# Redesigning a nanobody against a Moraxella DUF4268 domain-containing protein

The target, a DUF4268 domain-containing protein from Moraxella: MKLVTLYIPKEKTESFHQWLCDKRNVNGEIKNLTNNPNDFLYIESFSNWIDELDKEDIYEIKSLVGDFSSFTIHWRNNHNLFMFLSEINEIYSFVIDNDNWQKKINTELMKLNFEEFDKWILGKSE

The starting nanobody, numbered sequentially along its chain: QVQLVESGGGLVQPGGSLRLSCAASGFTAIIFRMGWYRQAPGKQRELVARFNSNGVTRYADSVKGRFTISGDNAKNTVYLQMNSLKPEDTAVYYCNAFVLPLGPPLRFGPYWGQGTQVTVSS

This is the structural model for those sequences.
Amino acid sequence: MKLVTLYIPKEKTESFHQWLCDKRNVNGEIKNLTNNPNDFLYIESFSNWIDELDKEDIYEIKSLVGDFSSFTIHWRNNHNLFMFLSEINEIYSFVIDNDNWQKKINTELMKLNFEEFDKWILGKSE
Amino acid sequence: QVQLVESGGGLVQPGGSLRLSCAASGFTAIIFRMGWYRQAPGKQRELVARFNSNGVTRYADSVKGRFTISGDNAKNTVYLQMNSLKPEDTAVYYCNAFVLPLGPPLRFGPYWGQGTQVTVSS
């Protein structure tokens, strides 16, 4: 069971919230993006990211996407996460932190095939 | 209800040691991320030490080599062993956690403890 953090350019945050509502028919701050609570994909806004990030993390993320908003993603099925990220890659720039102090911008992350993605998102990639 | 309780703070002389504990209770959930943060008066809260979700540890540069984070899964407890304490380590120390709840409400975190005071003074 994993947590990752998603960083979206700040100026795109309201558009992204609206896209989640329209595309996945959910409301509020905590969204299950599947129809199955046993195979969930939850996304929620993470307003207190400053408490979780050091200055070097903030600098790195800003260098990739500028000022940013943060979301946490909790998931069960790695395929669901991969497909979700592939979907938002068509519309939004973003950075993923795999919670192993490795960060990838969407254009680099989505070049991975699923096996490479699976290893990287679990912090197993070398 | 998820509850985090810090303990082990106190007054210690420079060069001394303390061991902080953070016990998690009040839920049927798996804890998959825990860490220690601190806040000195008039300063922003800063990371001290954290397990990431993969079990790898990270330390702030200011404590590296002096502090050690560890866990006891049987007790749902994380520890911070603080050695070679300095006056600049004086702060309120907080633990936080992310959890996987087994039932409603589905809140993954972060959950914060109430803090424990550490004072390093001669």

Every complex here was modeled, and every binding outcome is a prediction drawn from those models rather than a measurement.

## Round 1: F98->M

Swapping the binder's F98, in CDR3, for methionine ranked better than the starting design. The phenylalanine had rested against the target's L3, F46 and E52, whereas the methionine lay against W49 and T72. Elsewhere, the binder's R33 reached the target's W49 and its F108 reached E44. A flexible, greasy side chain may have helped the surrounding residues settle in this particular background. This design became the parent.

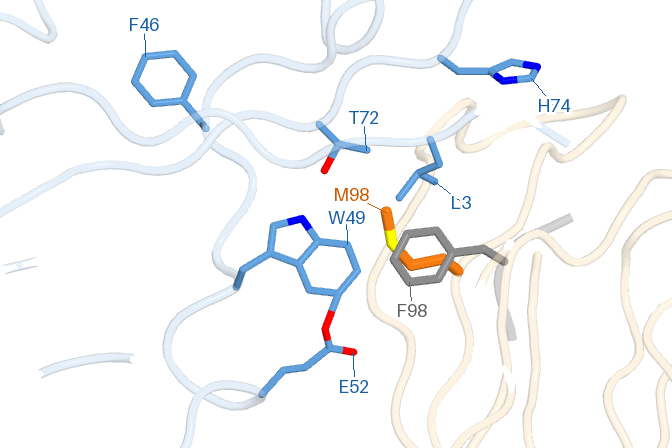
F98->M with the target's L3, F46, W49, E52, T72 and H74; the old side chain is gray, the new one orange and the target's residues blue. These views use one predicted model apiece and draw its polar contacts as dashes; the description keeps to bonds found in a majority of the models.

## Round 2: R107->K

R107->K, also in CDR3, was predicted to impair binding. The arginine had formed a salt bridge with the target's E29, but the lysine only grazed E29 and neighboring I30. The binder's R33 and R50 also lost their salt bridges to the target's E52. Lysine keeps the positive charge, so arginine's longer reach and broad, hydrogen-bonding tip probably mattered. The parent kept R107.

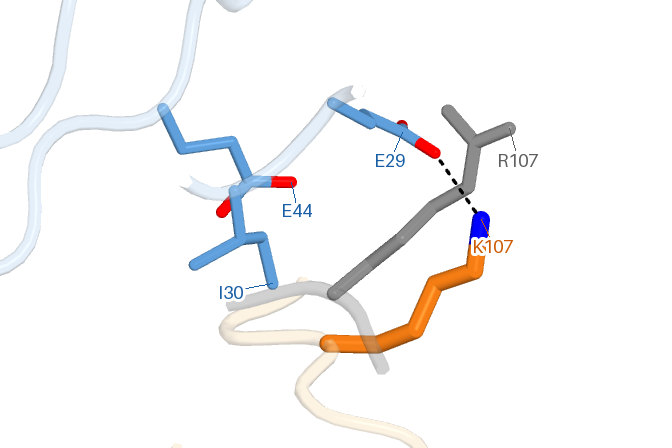
R107->K beside the target's E29, I30 and E44.

## Round 3: V56->A and P110->L

Together, V56->A in CDR2 and P110->L in CDR3 ranked better than the parent. The valine had hardly met the target's N100, while the smaller alanine nestled against it. Nearby, the binder's N54 gained hydrogen bonds to the backbone of the target's N98 and D99, as though trimming the side chain had let CDR2 move closer. At position 110, proline's contacts with the target's W49 and E52 gave way to a leucine contact with N48.

Neither swap was tested alone, so the credit cannot be divided. The salt bridges from the binder's R33 and R50 to the target's E52 disappeared here too, which suggests they were dispensable. Both swaps went into the new parent.

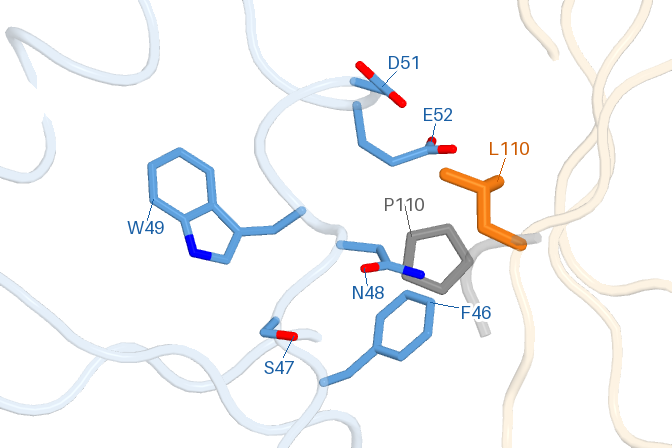
P110->L among the target's F46, S47, N48, W49, D51 and E52.

## Round 4: M98->F

Putting phenylalanine back at binder position 98 was predicted to improve binding. In this parent the methionine touched the target's L3, F46 and T72, and the returning ring had the same partners. The gains came nearby, where the binder's F108 met the target's H74 and its L110 met F46.

Since the opposite swap had helped in round 1, the preference seems to depend on context. With A56 and L110 present, a rigid ring may have organized the hydrophobic cluster better. F98 was carried forward.

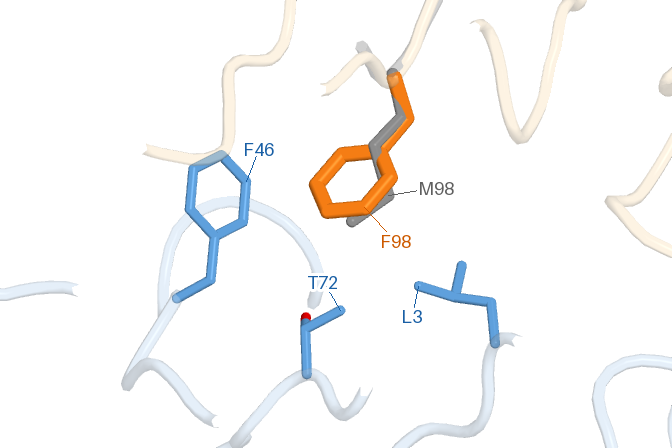
M98->F with the target's L3, F46 and T72.

## Round 5: R58->T

The design with R58->T in CDR2 ranked far worse. The arginine had made salt bridges to the target's D54 and D57 while lying against W101. Threonine stayed in touch with W101 and even hydrogen-bonded to it, but a short, neutral side chain could not pair with the aspartates. The binder's R50, N54 and A56 each lost a contact as well, suggesting a wider disturbance of CDR2. The swap was dropped.

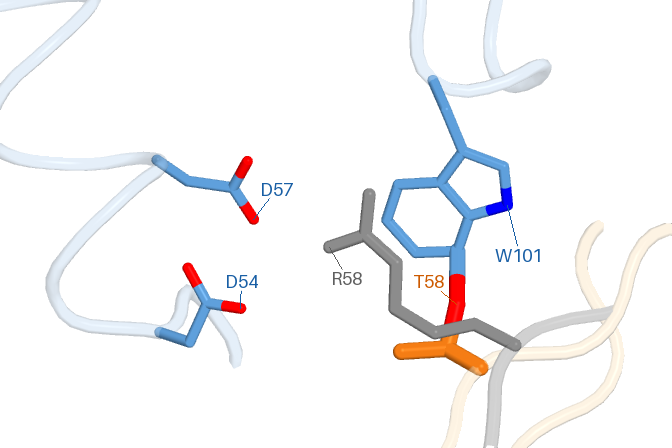
R58->T near the target's D54, D57 and W101.

## Round 6: F32->H and G109->M

Combining F32->H in CDR1 with G109->M in CDR3 was predicted to impair binding severely. In the parent, F32 had covered the target's M1, L3 and H74, and G109 had just skimmed F46. The variant could not be placed reliably on the target, so its contacts are unknown. A more polar ring may have suited that largely greasy patch poorly, or replacing glycine may have crowded or strained CDR3. Either swap could have been responsible, and neither was kept.

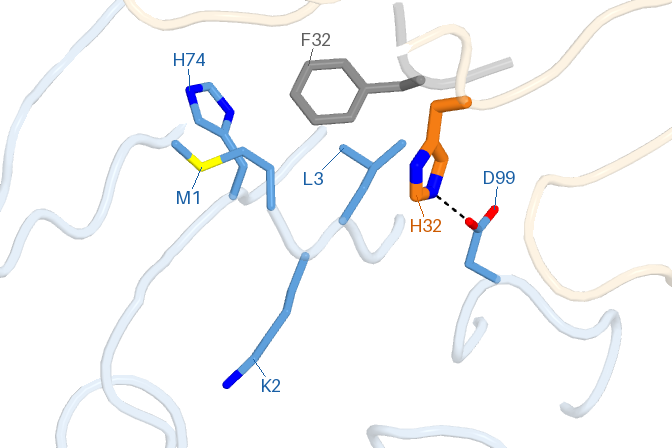
F32->H with the target's M1, K2, L3, H74 and D99.

## Round 7: L100->S

Serine in place of the binder's L100, in CDR3, ranked worse. The leucine had only brushed the target's I30 and H74, and the serine made no consistent contact with the target. So small a change at the interface hardly explains the result, though leucine may have helped hold the loop's own shape. It stayed in the parent.

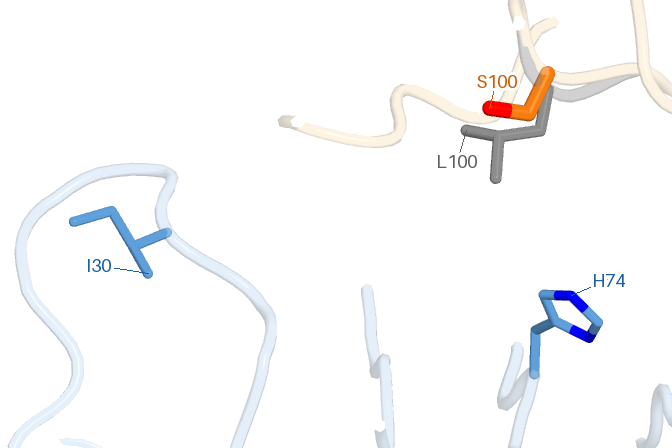
L100->S near the target's I30 and H74.

## Round 8: T57->Y

Predicted binding weakened with T57->Y in CDR2. Threonine and tyrosine alike sat at the fringe of the target's W101, so the larger ring added no real packing. Farther away, the binder's Y37 lost its hydrogen bond to the target's E52, and its F108 came off L3. The local contacts do not show why. T57 was retained.

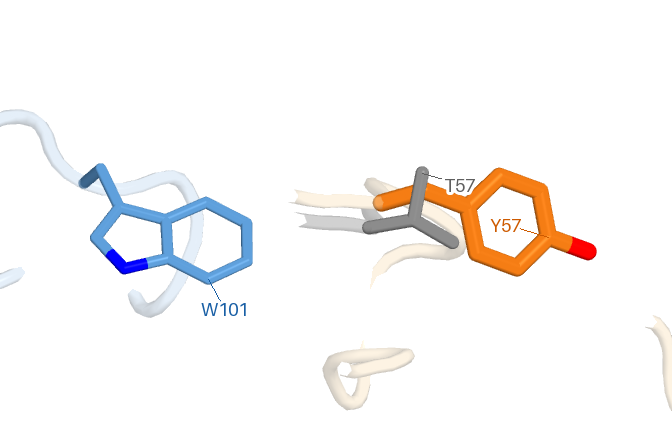
T57->Y beside the target's W101.

## Round 9: L100->N

With L100->N, the binder ranked far below the parent. Asparagine actually engaged the target's H74 more closely than leucine had, touching it and forming a hydrogen bond. However, the binder's L106 left the target's I30, R50 left W49, and S53 lost its backbone hydrogen bond to M1.

Both polar replacements at this position had fared poorly, consistent with a hydrophobic side chain supporting the shape of CDR3. The parent again kept its leucine.

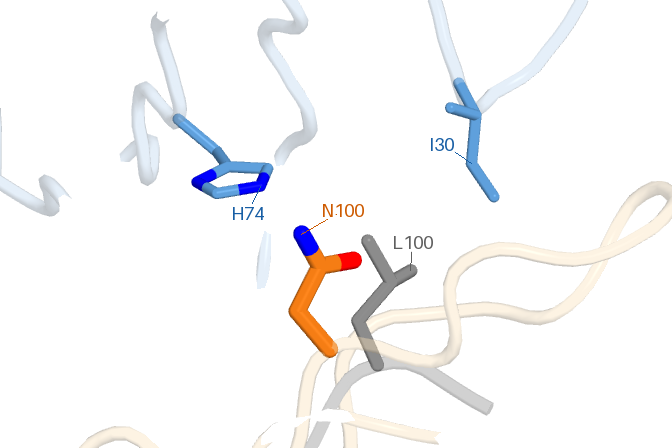
L100->N with the target's I30 and H74.

## Round 10: R50->H

R50->H in CDR2 brought a large drop in predicted binding. The arginine had stretched between the target's W49 and W101 and donated a hydrogen bond to the backbone of E52. Histidine kept only the W101 contact. Arginine's long chain and flat, charged tip are well suited to tryptophan rings, and the shorter, mostly neutral histidine probably could not span the gap. The swap was discarded.

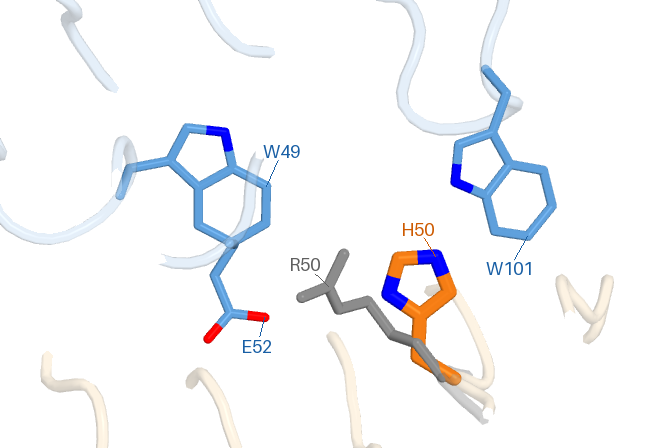
R50->H among the target's W49, E52 and W101.

## Round 11: S53->N

Changing the binder's S53, in CDR2, to asparagine ranked worse. Serine had tucked against the target's M1 and L3, made a backbone-to-backbone hydrogen bond with M1, and hydrogen-bonded to D99. Asparagine gave all of this up for a glancing contact with the target's K2. The site appeared too tight for a larger side chain, even a polar one, and S53 remained.

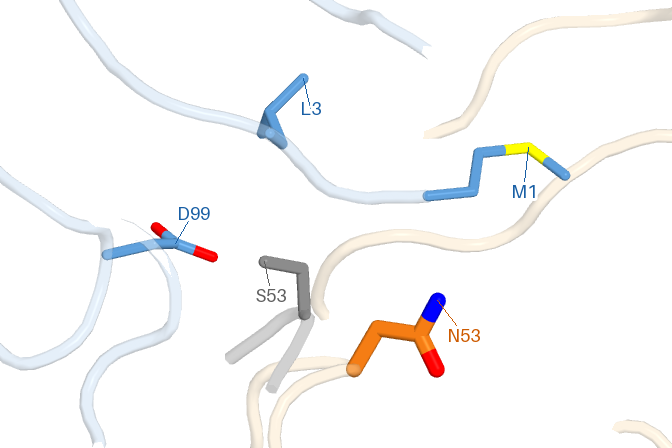
S53->N with the target's M1, L3 and D99.

## Round 12: F108->H

A histidine at binder position 108, in CDR3, was predicted to impair binding sharply. F108 had spread across the target's L3, I30, E44, F46, T72 and H74, with its backbone hydrogen-bonded to E44. Histidine held on to E44 alone, and the binder's L110 slipped off the target's F46. This surface, formed mostly by strands, seemed to need a nonpolar ring rather than just any aromatic one. The parent was unchanged.

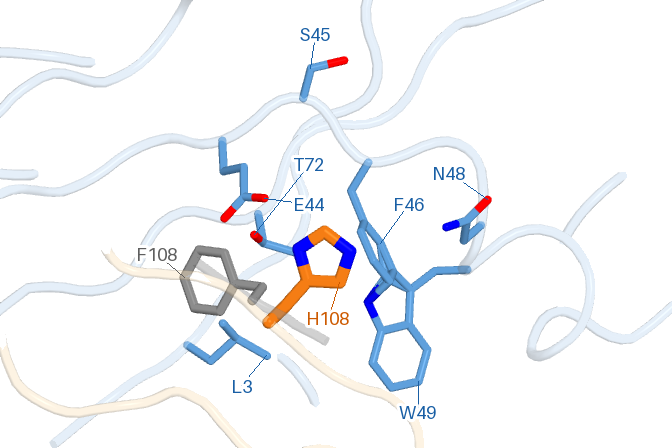
F108->H with the target's L3, E44, S45, F46, N48, W49 and T72.

## Round 13: R58->N

R58->N in the binder's CDR2 also ranked worse, though less drastically than threonine had. Asparagine preserved contact with the target's W101 but lost the salt bridges to D54 and D57. The binder's R33 gained a salt bridge to the target's E52 while letting go of T5 and W49. Both neutral replacements pointed to a need for positive charge beside the aspartates, and R58 stayed.

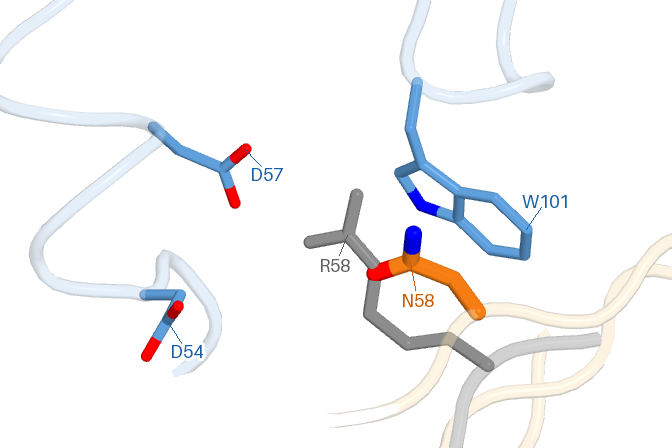
R58->N near the target's D54, D57 and W101.

## Round 14: L110->N

The CDR3 swap L110->N lowered predicted binding. Leucine had leaned on the target's F46 and E52, while asparagine hydrogen-bonded to E52 and abandoned F46. Meanwhile, the binder's Y37 and R50 lost their own hydrogen bonds to E52, although R33 gained a salt bridge there. The new polar contacts apparently did not repay those losses and the missing hydrophobic cover. L110 was kept.

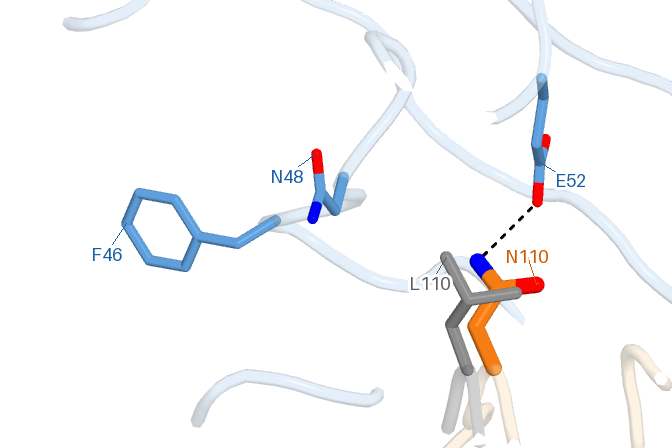
L110->N beside the target's F46, N48 and E52.

## Round 15: F98->W

Enlarging the binder's F98 to tryptophan ranked much worse. The bigger ring kept the target's F46 and reached W49, but lost L3 and T72. The binder's R50, S53 and L106 all shed contacts too. Methionine had also touched W49 and ranked well, so bulk is the likelier problem than the new partner. The swap was rejected.

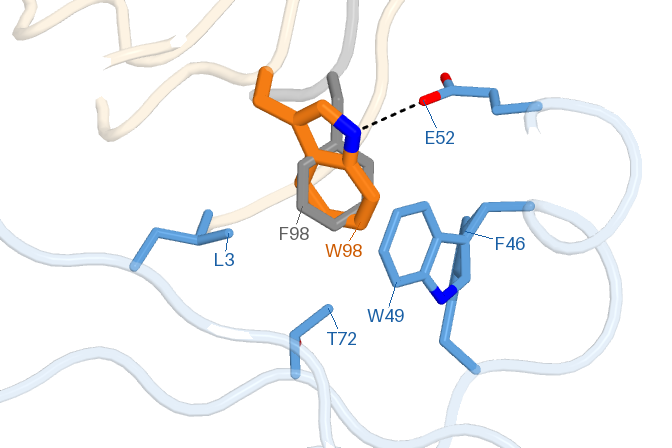
F98->W among the target's L3, F46, W49, E52 and T72.

## The best design

The parent from round 4 came out on top, ranking far better than the start, with moderate confidence in its modeled interface. Because position 98 returned to phenylalanine, it differed from the start only by V56->A and P110->L.

Its sequence: QVQLVESGGGLVQPGGSLRLSCAASGFTAIIFRMGWYRQAPGKQRELVARFNSNGATRYADSVKGRFTISGDNAKNTVYLQMNSLKPEDTAVYYCNAFVLPLGPPLRFGLYWGQGTQVTVSS

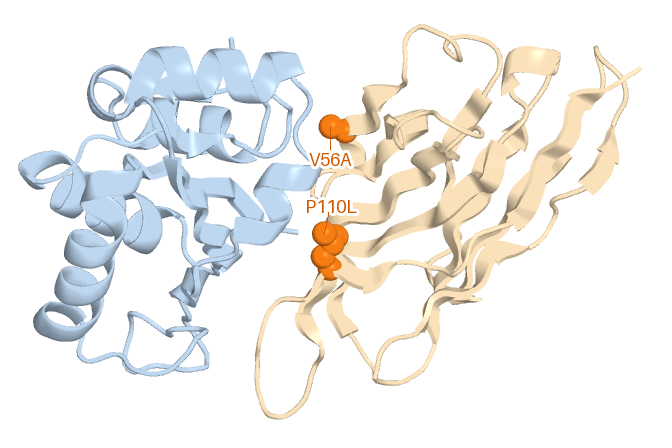
The final complex, with the target in pale blue, the binder in pale orange and the side chains that differ from the start as orange spheres.

## What this target wants

The predictions favored hydrophobic CDR3 side chains over the target's L3, F46, T72 and H74. That meant phenylalanine at binder position 108, phenylalanine or methionine at 98 depending on context, and leucine over asparagine at 110. The binder's F32 covered the same patch, though it was never changed alone, and L100 mattered despite little direct contact.

They also favored arginines at binder position 58 for the target's D54 and D57, at 50 between W49 and W101, and at 107 for E29. Near the target's N98 to W101 loop, small CDR2 residues did best: S53, T57 and, alongside L110, A56.

The models argued against extra bulk at binder positions 53, 57 and 98, against shortening those arginines, and against polar replacements in the hydrophobic CDR3 positions, even ones that gained a hydrogen bond.